How does a small protein grip a surface where acids, bases and greasy side chains lie side by side? It must cover the nonpolar patches while compensating each polar group for the water it displaces. Here the target is a methyltransferase domain-containing protein, and the binder is a 121-residue nanobody. The structures, like every shift in binding, come from calculation and not from experiment.

Target: MWDERYAASDRVWSAGPNAEVERIVSPWPPGRALDLGAGEGRHAIWLASLGWRVTAVDFSAVGLGKGESEATRRGLAVDWAVADARSWQPSPGVLYDLVLVAYLHLPEDVLGRCRRWLAPGGALVVVGHALRNLTDGVGGPQDPALLHTLDELRAASEDLHVERCEELVRHTEGGDAIDAVLVARRPAA

Starting binder: QVQLVESGGGSVQAGGSLRLSCAASGVDEDINSEGWFRQAPGKQREFVAAISWDDGTTYYADSVKGRFTITRDNAKNTMYLQMDSLKPEDTAVYYCNARRDDDDYDNFYYWGQGTQVTVSS

Co-folded model of the target and the binder:
């Protein structure tokens, strides 16, 4: 049952990005961004509205199609790519100032691949459900293989400068969710 | 637990037709989209076709437009891919997938185990 009071705590998708992603990325100067696992493109559209040059990759042509319609309506340009995120890679030589992996629930090690696409000084930002969410939180995937641990995130950022690697509580209408957050940076040249 | 089961794969000669099915079970909420990907030996998995549960909008890769048709039977929770005018280049394992999301921005992606399509010249 949908509750029309939802706007007080978390906005419906039309309100923009995940709040933690917004807090992390908003102060950064725009460059090239990759939204890996973009879904309907909430983050991609938000980034484009801030002046980022965005590539949005997702398995779902339908999801990306909804994002493309919304971006067109708002006069925003995004490079939409329907692809299997588990094997997709950018054109040779393309690097990103931001690689965002937000709530992308795959068992495969996507993080080990995508950090190589960072430009010097670029950041990898991962936000998603923590493994502890199964026992202590609400929502999200129930398969442990799809959830993040801090050990996994540290291993995936071993050759980067880690600015944040922590669990956070996110308050939702259904209760508290427990997320894992990584912010890691490739050294500047 | 959403589960997807493909069927209808097989061998045909070039110019022939096949119809793939993808039966979905264990749905807790409506899946908002379904689609097909394929993977030929030594190649990356590539998009083939997708259909929206919301409004029935369809999407096709350029390589299959005009030859493949995706449809859905809501009563049976089954998606179909009608493949006409098949070419040897269509030889691949075909995977159905489904996506649903929730209010937490989560994207839940489900995959079938795949069905082989072989098109001989």
């Amino acid at each position: 049952m949908w509750d029309e009071r939802y706007a007080a705590s978390d906005r419906v998708w039309s309100a923009g990005p995940n709040a933690e992603v917004e807090r992390i990325v908003s102060p950064w100067p725009p460059g090239r961004a990759l939204d890996l696992g973009a879904g309907e493109g909430r983050h991609a559209i938000w980034l484009a509205s801030l002046g980022w040059r965005v590539t949005a990759v997702d398995f779902s042509a339908v999801g990306l199609g909804k994002g493309e319609s919304e971006a067109t309506r708002r006069g925003l340009a995004v490079d939409w790519a329907v692809a299997d995120a588990r094997s997709w890679q950018p054109s040779p030589g393309v690097l990103y100032d931001l690689v965002l992996v937000a709530y992308l629930h795959l068992p495969e090690d996507v993080l080990g691949r995508c950090r190589r696409w960072l430009a010097p000084g670029g950041a990898l930002v991962v936000v998603g459900h923590a493994l502890r969410n199964l026992t202590d939180g609400v929502g999200g995937p129930q398969d442990p293989a799809l959830l993040h641990t801090l050990d996994e995130l540290r291993a995936a950022s071993e050759d980067l400068h880690v600015e944040r690697c922590e669990e956070l509580v996110r308050h939702t209408e259904g209760g508290d969710a427990i997320d894992a957050v990584l912010v890691a940076r490739r050294p500047a040249a | 637990q959403v589960q997807l089961v493909e069927s209808g794969g097989g061998s045909v000669q070039a110019g022939g037709s096949l119809r793939l099915s993808c039966a979905a079970s264990g749905v807790d909420e409506d899946i908002n989209s379904e689609g097909w990907f394929r993977q030929a030996p030594g190649k990356q998995r590539e998009f083939v076709a997708a259909i929206s549960w919301d409004d029935g909008t369809t999407y096709y890769a350029d390589s299959v437009k005009g030859r493949f048709t995706i449809t859905r039977d809501n009563a049976k929770n089954t998606m179909y891919l009608q493949m006409d005018s098949l070419k040897p280049e269509d030889t691949a394992v075909y995977y159905c997938n489904a996506r649903r999301d929730d209010d937490d921005y989560d994207n839940f992606y489900y995959w079938g185990q795949g069905t082989q399509v072989t098109v001989s010249s």

Residues are numbered sequentially along each chain, not by an antibody scheme. Each mutant is built on the working design, the best so far, and compared with it.

Q: Is predicted binding gained or reduced with S52R/R99A/D103R?

A: Reduced, sharply. In the starting binder, S52 in CDR2 rests on target V62, R99 in CDR3 forms a salt bridge with target E40, and D103 has no stable partner. The mutant cannot be placed reliably. Losing the bridge or crowding the valine could be responsible, but the substitutions cannot be separated.

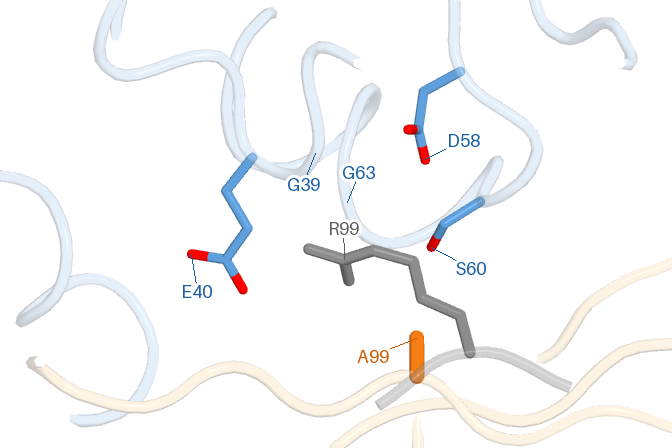
R99A near target E40, D58 and S60, with the old side chain gray, the new one orange and target residues blue. Only one of the repeated predictions is pictured each time, with dashes for its possible hydrogen bonds; the text counts only contacts that most of the models share.

Q: What is the predicted net effect of D101R?

A: A net gain in binding. D101 in CDR3 holds a negative charge near target E40, whereas arginine forms a salt bridge with it. Turning repulsion into attraction probably explains the gain, although binder Q44 stops packing against target S87. D101R enters the working design.

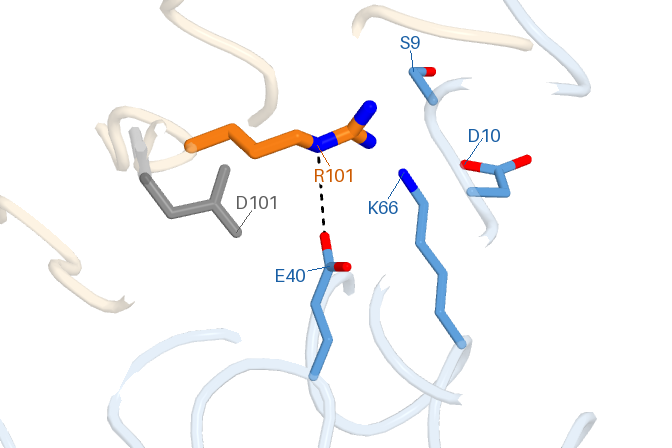
D101R with target S9, D10, E40 and K66.

Q: Were the binder to carry S52A/R99E/R101E, how would it fare?

A: Likely far worse. The binder's A52 still touches target V62, but both salt bridges to target E40 vanish. Binder E101 now faces that acid, while E99 hydrogen-bonds to target S60 and lies near another acid, D58. Repulsion is the likely cost, and a few added contacts elsewhere do not offset it.

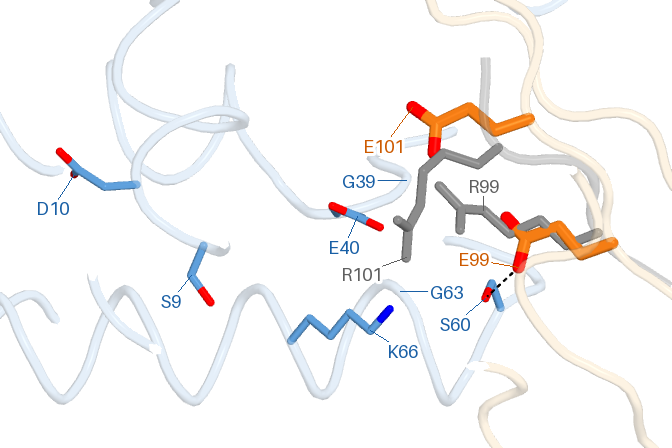
R99E and R101E with target residues including E40, S60 and K66.

Q: I need a binder at least as good as the working design. Does S52I/R101Q/Y105F clear that bar?

A: No, it is predicted to fall far short. No dependable binding arrangement emerges. The binder gains bulk beside target V62, loses a charge that paired with target E40, and sheds the hydroxyl of a CDR3 tyrosine lying against target R42 and Y103. Any of these could matter.

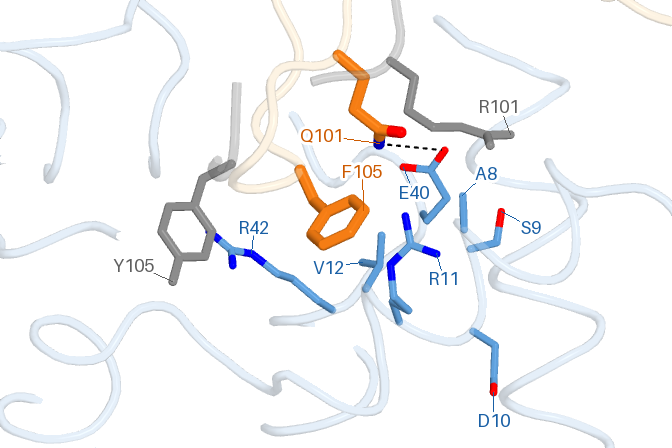
Y105F and R101Q with target residues including V12, E40 and R42.

Q: Tighter or looser predicted binding after S33F?

A: Much looser. The binder's small S33, in CDR1, fits against target V62, but phenylalanine finds no lasting contact. New contacts with target S60 and L146 appear elsewhere without rescuing it. The ring is probably too large to sit where the serine does.

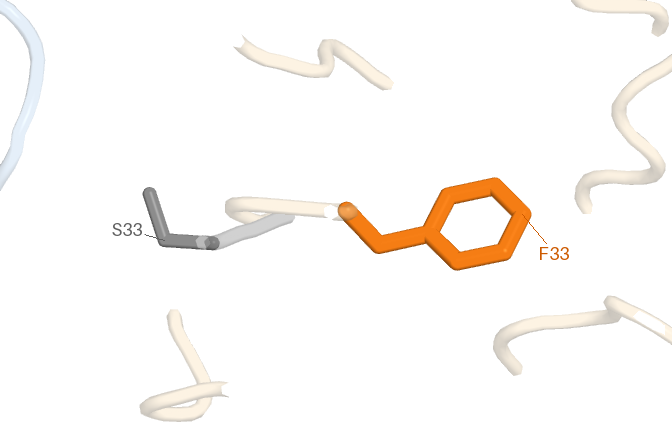
S33F, with the old binder laid onto the new pose and no target residue near enough to draw.

Q: Is binding expected to be gained or reduced with Y59F/Y105R/N107H?

A: Greatly reduced. In CDR2, phenylalanine preserves the tyrosine's packing on target A61, V62 and G65, and in CDR3, H107 settles against target G39. However, binder R105 brings a positive charge up to target R42, and binder R99 loses its bridge to target E40. These charge effects are plausible causes, though neither is isolated.

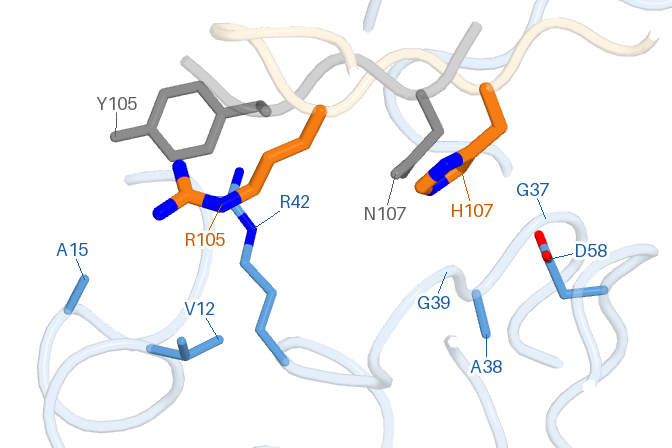
Y105R and N107H with target residues including G39, R42 and D58.

Q: What net effect does the model give for Y109L?

A: A large net loss in binding. Y109 in CDR3 does two jobs, hydrogen-bonding to target D58 and packing against target F59. Leucine offers neither a hydroxyl nor a flat ring, which may be why the mutant has no convincing position on the target.

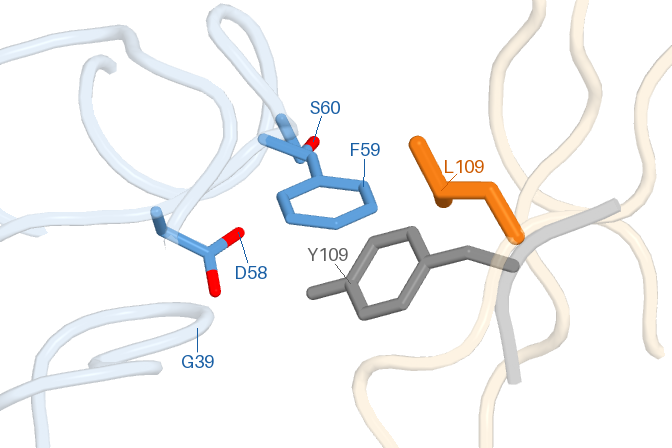
Y109L with target G39, D58, F59 and S60.

Q: How would a binder carrying Y59W fare?

A: Likely worse. Tryptophan keeps the contacts with target A61 and V62 but loses G65, while the binder's framework F37 picks up target D84. The larger ring seems to fit this stretch of helix less well than tyrosine.

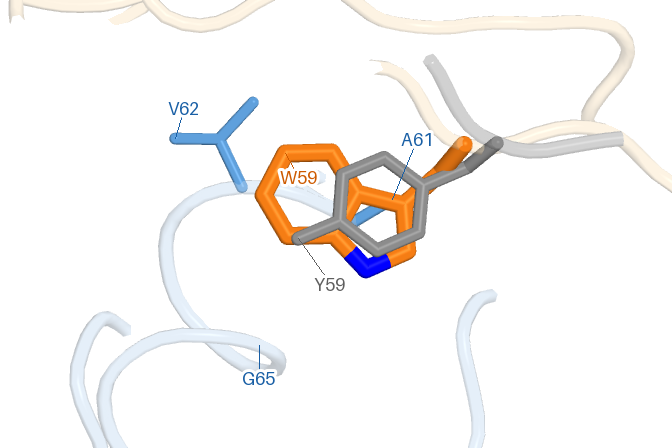
Y59W with target A61, V62 and G65.

Q: Does N32D at least match the working design?

A: Yes, and it is predicted to surpass it. N32 in CDR1 only grazes target E40 and V62, while aspartate forms a salt bridge with target K66. That apparently outweighs two new like-charge pairings, binder D32 near target E40 and binder R99 near target K66. N32D joins the working design.

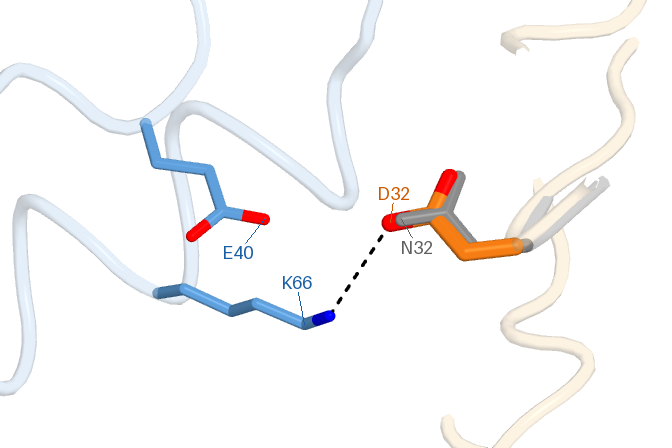
N32D with target E40 and K66.

Q: Is modelled binding tighter or looser after R101Y/Y105Q/Y109F?

A: Far looser. Binder Y101 gives up the bridge to target E40 and merely brushes V12. Binder Q105 hydrogen-bonds to target R42 but abandons N18, Y103 and R170. Binder F109 stays on target F59 but cannot hydrogen-bond to D58. With three losses together, no single one can take the blame.

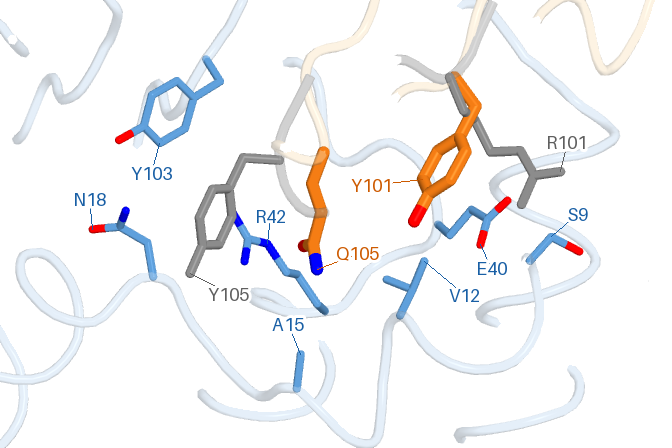
Y105Q and R101Y with target residues including N18, E40, R42 and Y103.

Q: Does the model show binding gained or reduced with S33A/N107I/F108Y?

A: Gained. The substituted positions keep much the same contacts: A33 on target V62, Y108 on target H105 and P141, and I107 only skimming the surface. Nearby, binder D104 gains a salt bridge with target R42, R101 moves clear of target K66, and D106 lets go of target H105. Better charge pairing may explain the gain, but it cannot be traced to one substitution. All three are carried forward.

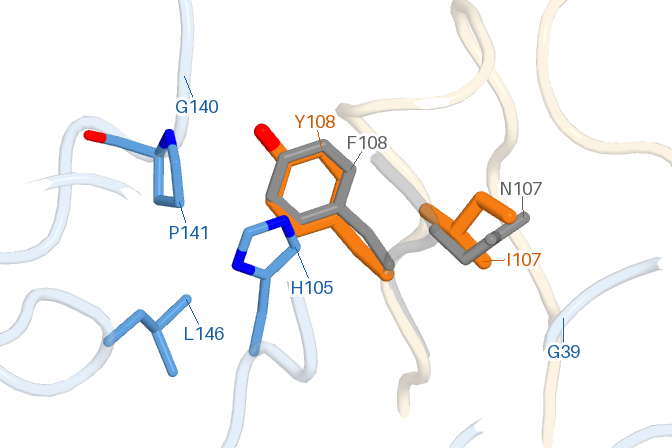
F108Y and N107I with target G39, H105, G140, P141 and L146.

Q: What is the computed net effect of R99H?

A: A heavy net loss in binding. Histidine, shorter and mostly neutral, hydrogen-bonds to target S60 instead of bridging to E40. Binder D32 also loses its bridge to target K66. The arginine thus appears to support a network of charges, consistent with the poor showing of the mutants containing alanine or glutamate here.

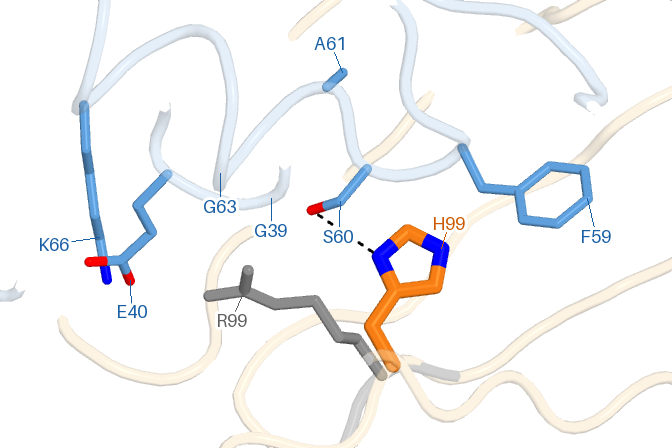
R99H with target residues including E40, S60 and K66.

Q: Were the binder to carry D32V/Y59F/D106G, how would it compare?

A: Likely much worse. Valine forfeits the bridge to target K66, and glycine the hydrogen bond to the backbone of target G140. The binder shifts, and its R101 parts from target E40. Phenylalanine again keeps the packing at binder position 59, so the lost polar contacts are the likelier cause.

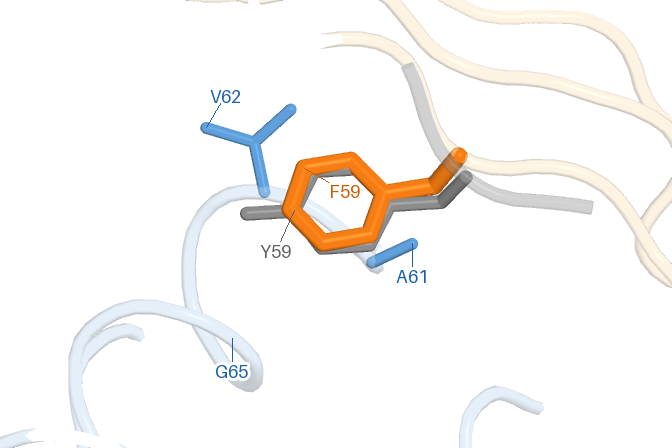
Y59F with target A61, V62 and G65.

Q: Is Y109N at least as good as the working design?

A: No, it falls well short in the prediction. Asparagine makes no hydrogen bond to target D58 and hardly reaches F59, and binder F37 loses target A83. Taken with the leucine result, this suggests that neither polarity nor greasiness alone can replace tyrosine.

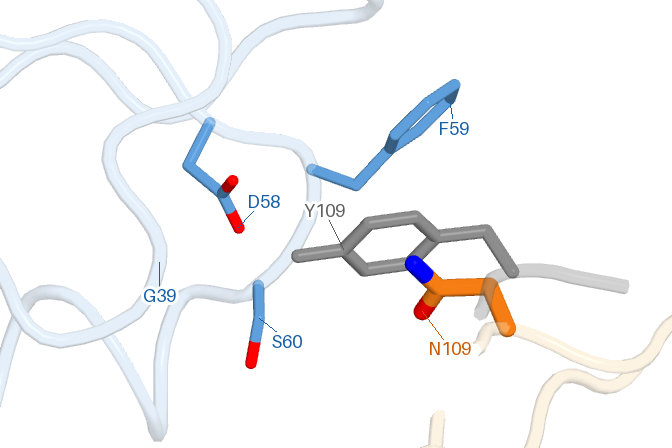
Y109N with target G39, D58, F59 and S60.

Q: Should we expect tighter or looser binding after D104E/Y105S/Y109D?

A: Considerably looser. Binder E104 leaves target R42, S105 has no consistent contact, and D109 touches target F59 without the hydrogen bond to D58. The binder moves, and its R99 trades target E40 for D58. Removing two aromatic rings probably unsettles CDR3, though the longer acid may contribute.

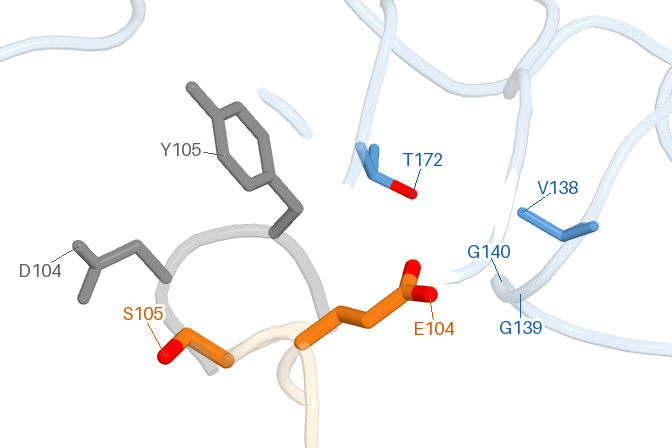
Y105S and D104E, with the old binder laid onto the new pose, near target V138, G139, G140 and T172.

The best design overall carries N32D/S33A/D101R/N107I/F108Y. It is predicted to bind far better than the start, with a confidently modelled interface.

Final binder: QVQLVESGGGSVQAGGSLRLSCAASGVDEDIDAEGWFRQAPGKQREFVAAISWDDGTTYYADSVKGRFTITRDNAKNTMYLQMDSLKPEDTAVYYCNARRRDDDYDIYYYWGQGTQVTVSS

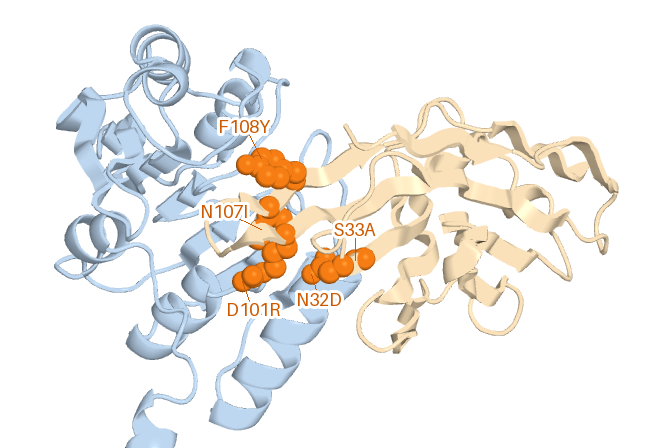
The final complex, with the target pale blue, the binder pale orange and side chains that differ from the start as orange spheres.

What does this target want from a binder? The predictions favor matched charges: arginines at binder positions 99 and 101 for target E40, and aspartate at 32 for target K66. The final model also pairs binder D54 with target K66 and binder D104 with target R42.

They also favor well-fitted aromatic rings. Tyrosine at binder position 109 serves target D58 and F59 at once, while tyrosine at 59 covers the helix around target V62. Binder Y105 and Y108 add packing, although neither is tested alone, and the unaltered framework residues F37, F47 and W111 complete the nonpolar contact. Beside target V62, binder position 33 seems to need something small, such as serine or alanine.

The predictions argue against acids in place of the two arginines, histidine at 99, a bulky ring at 33, tryptophan at 59, and giving up the tyrosine at 109.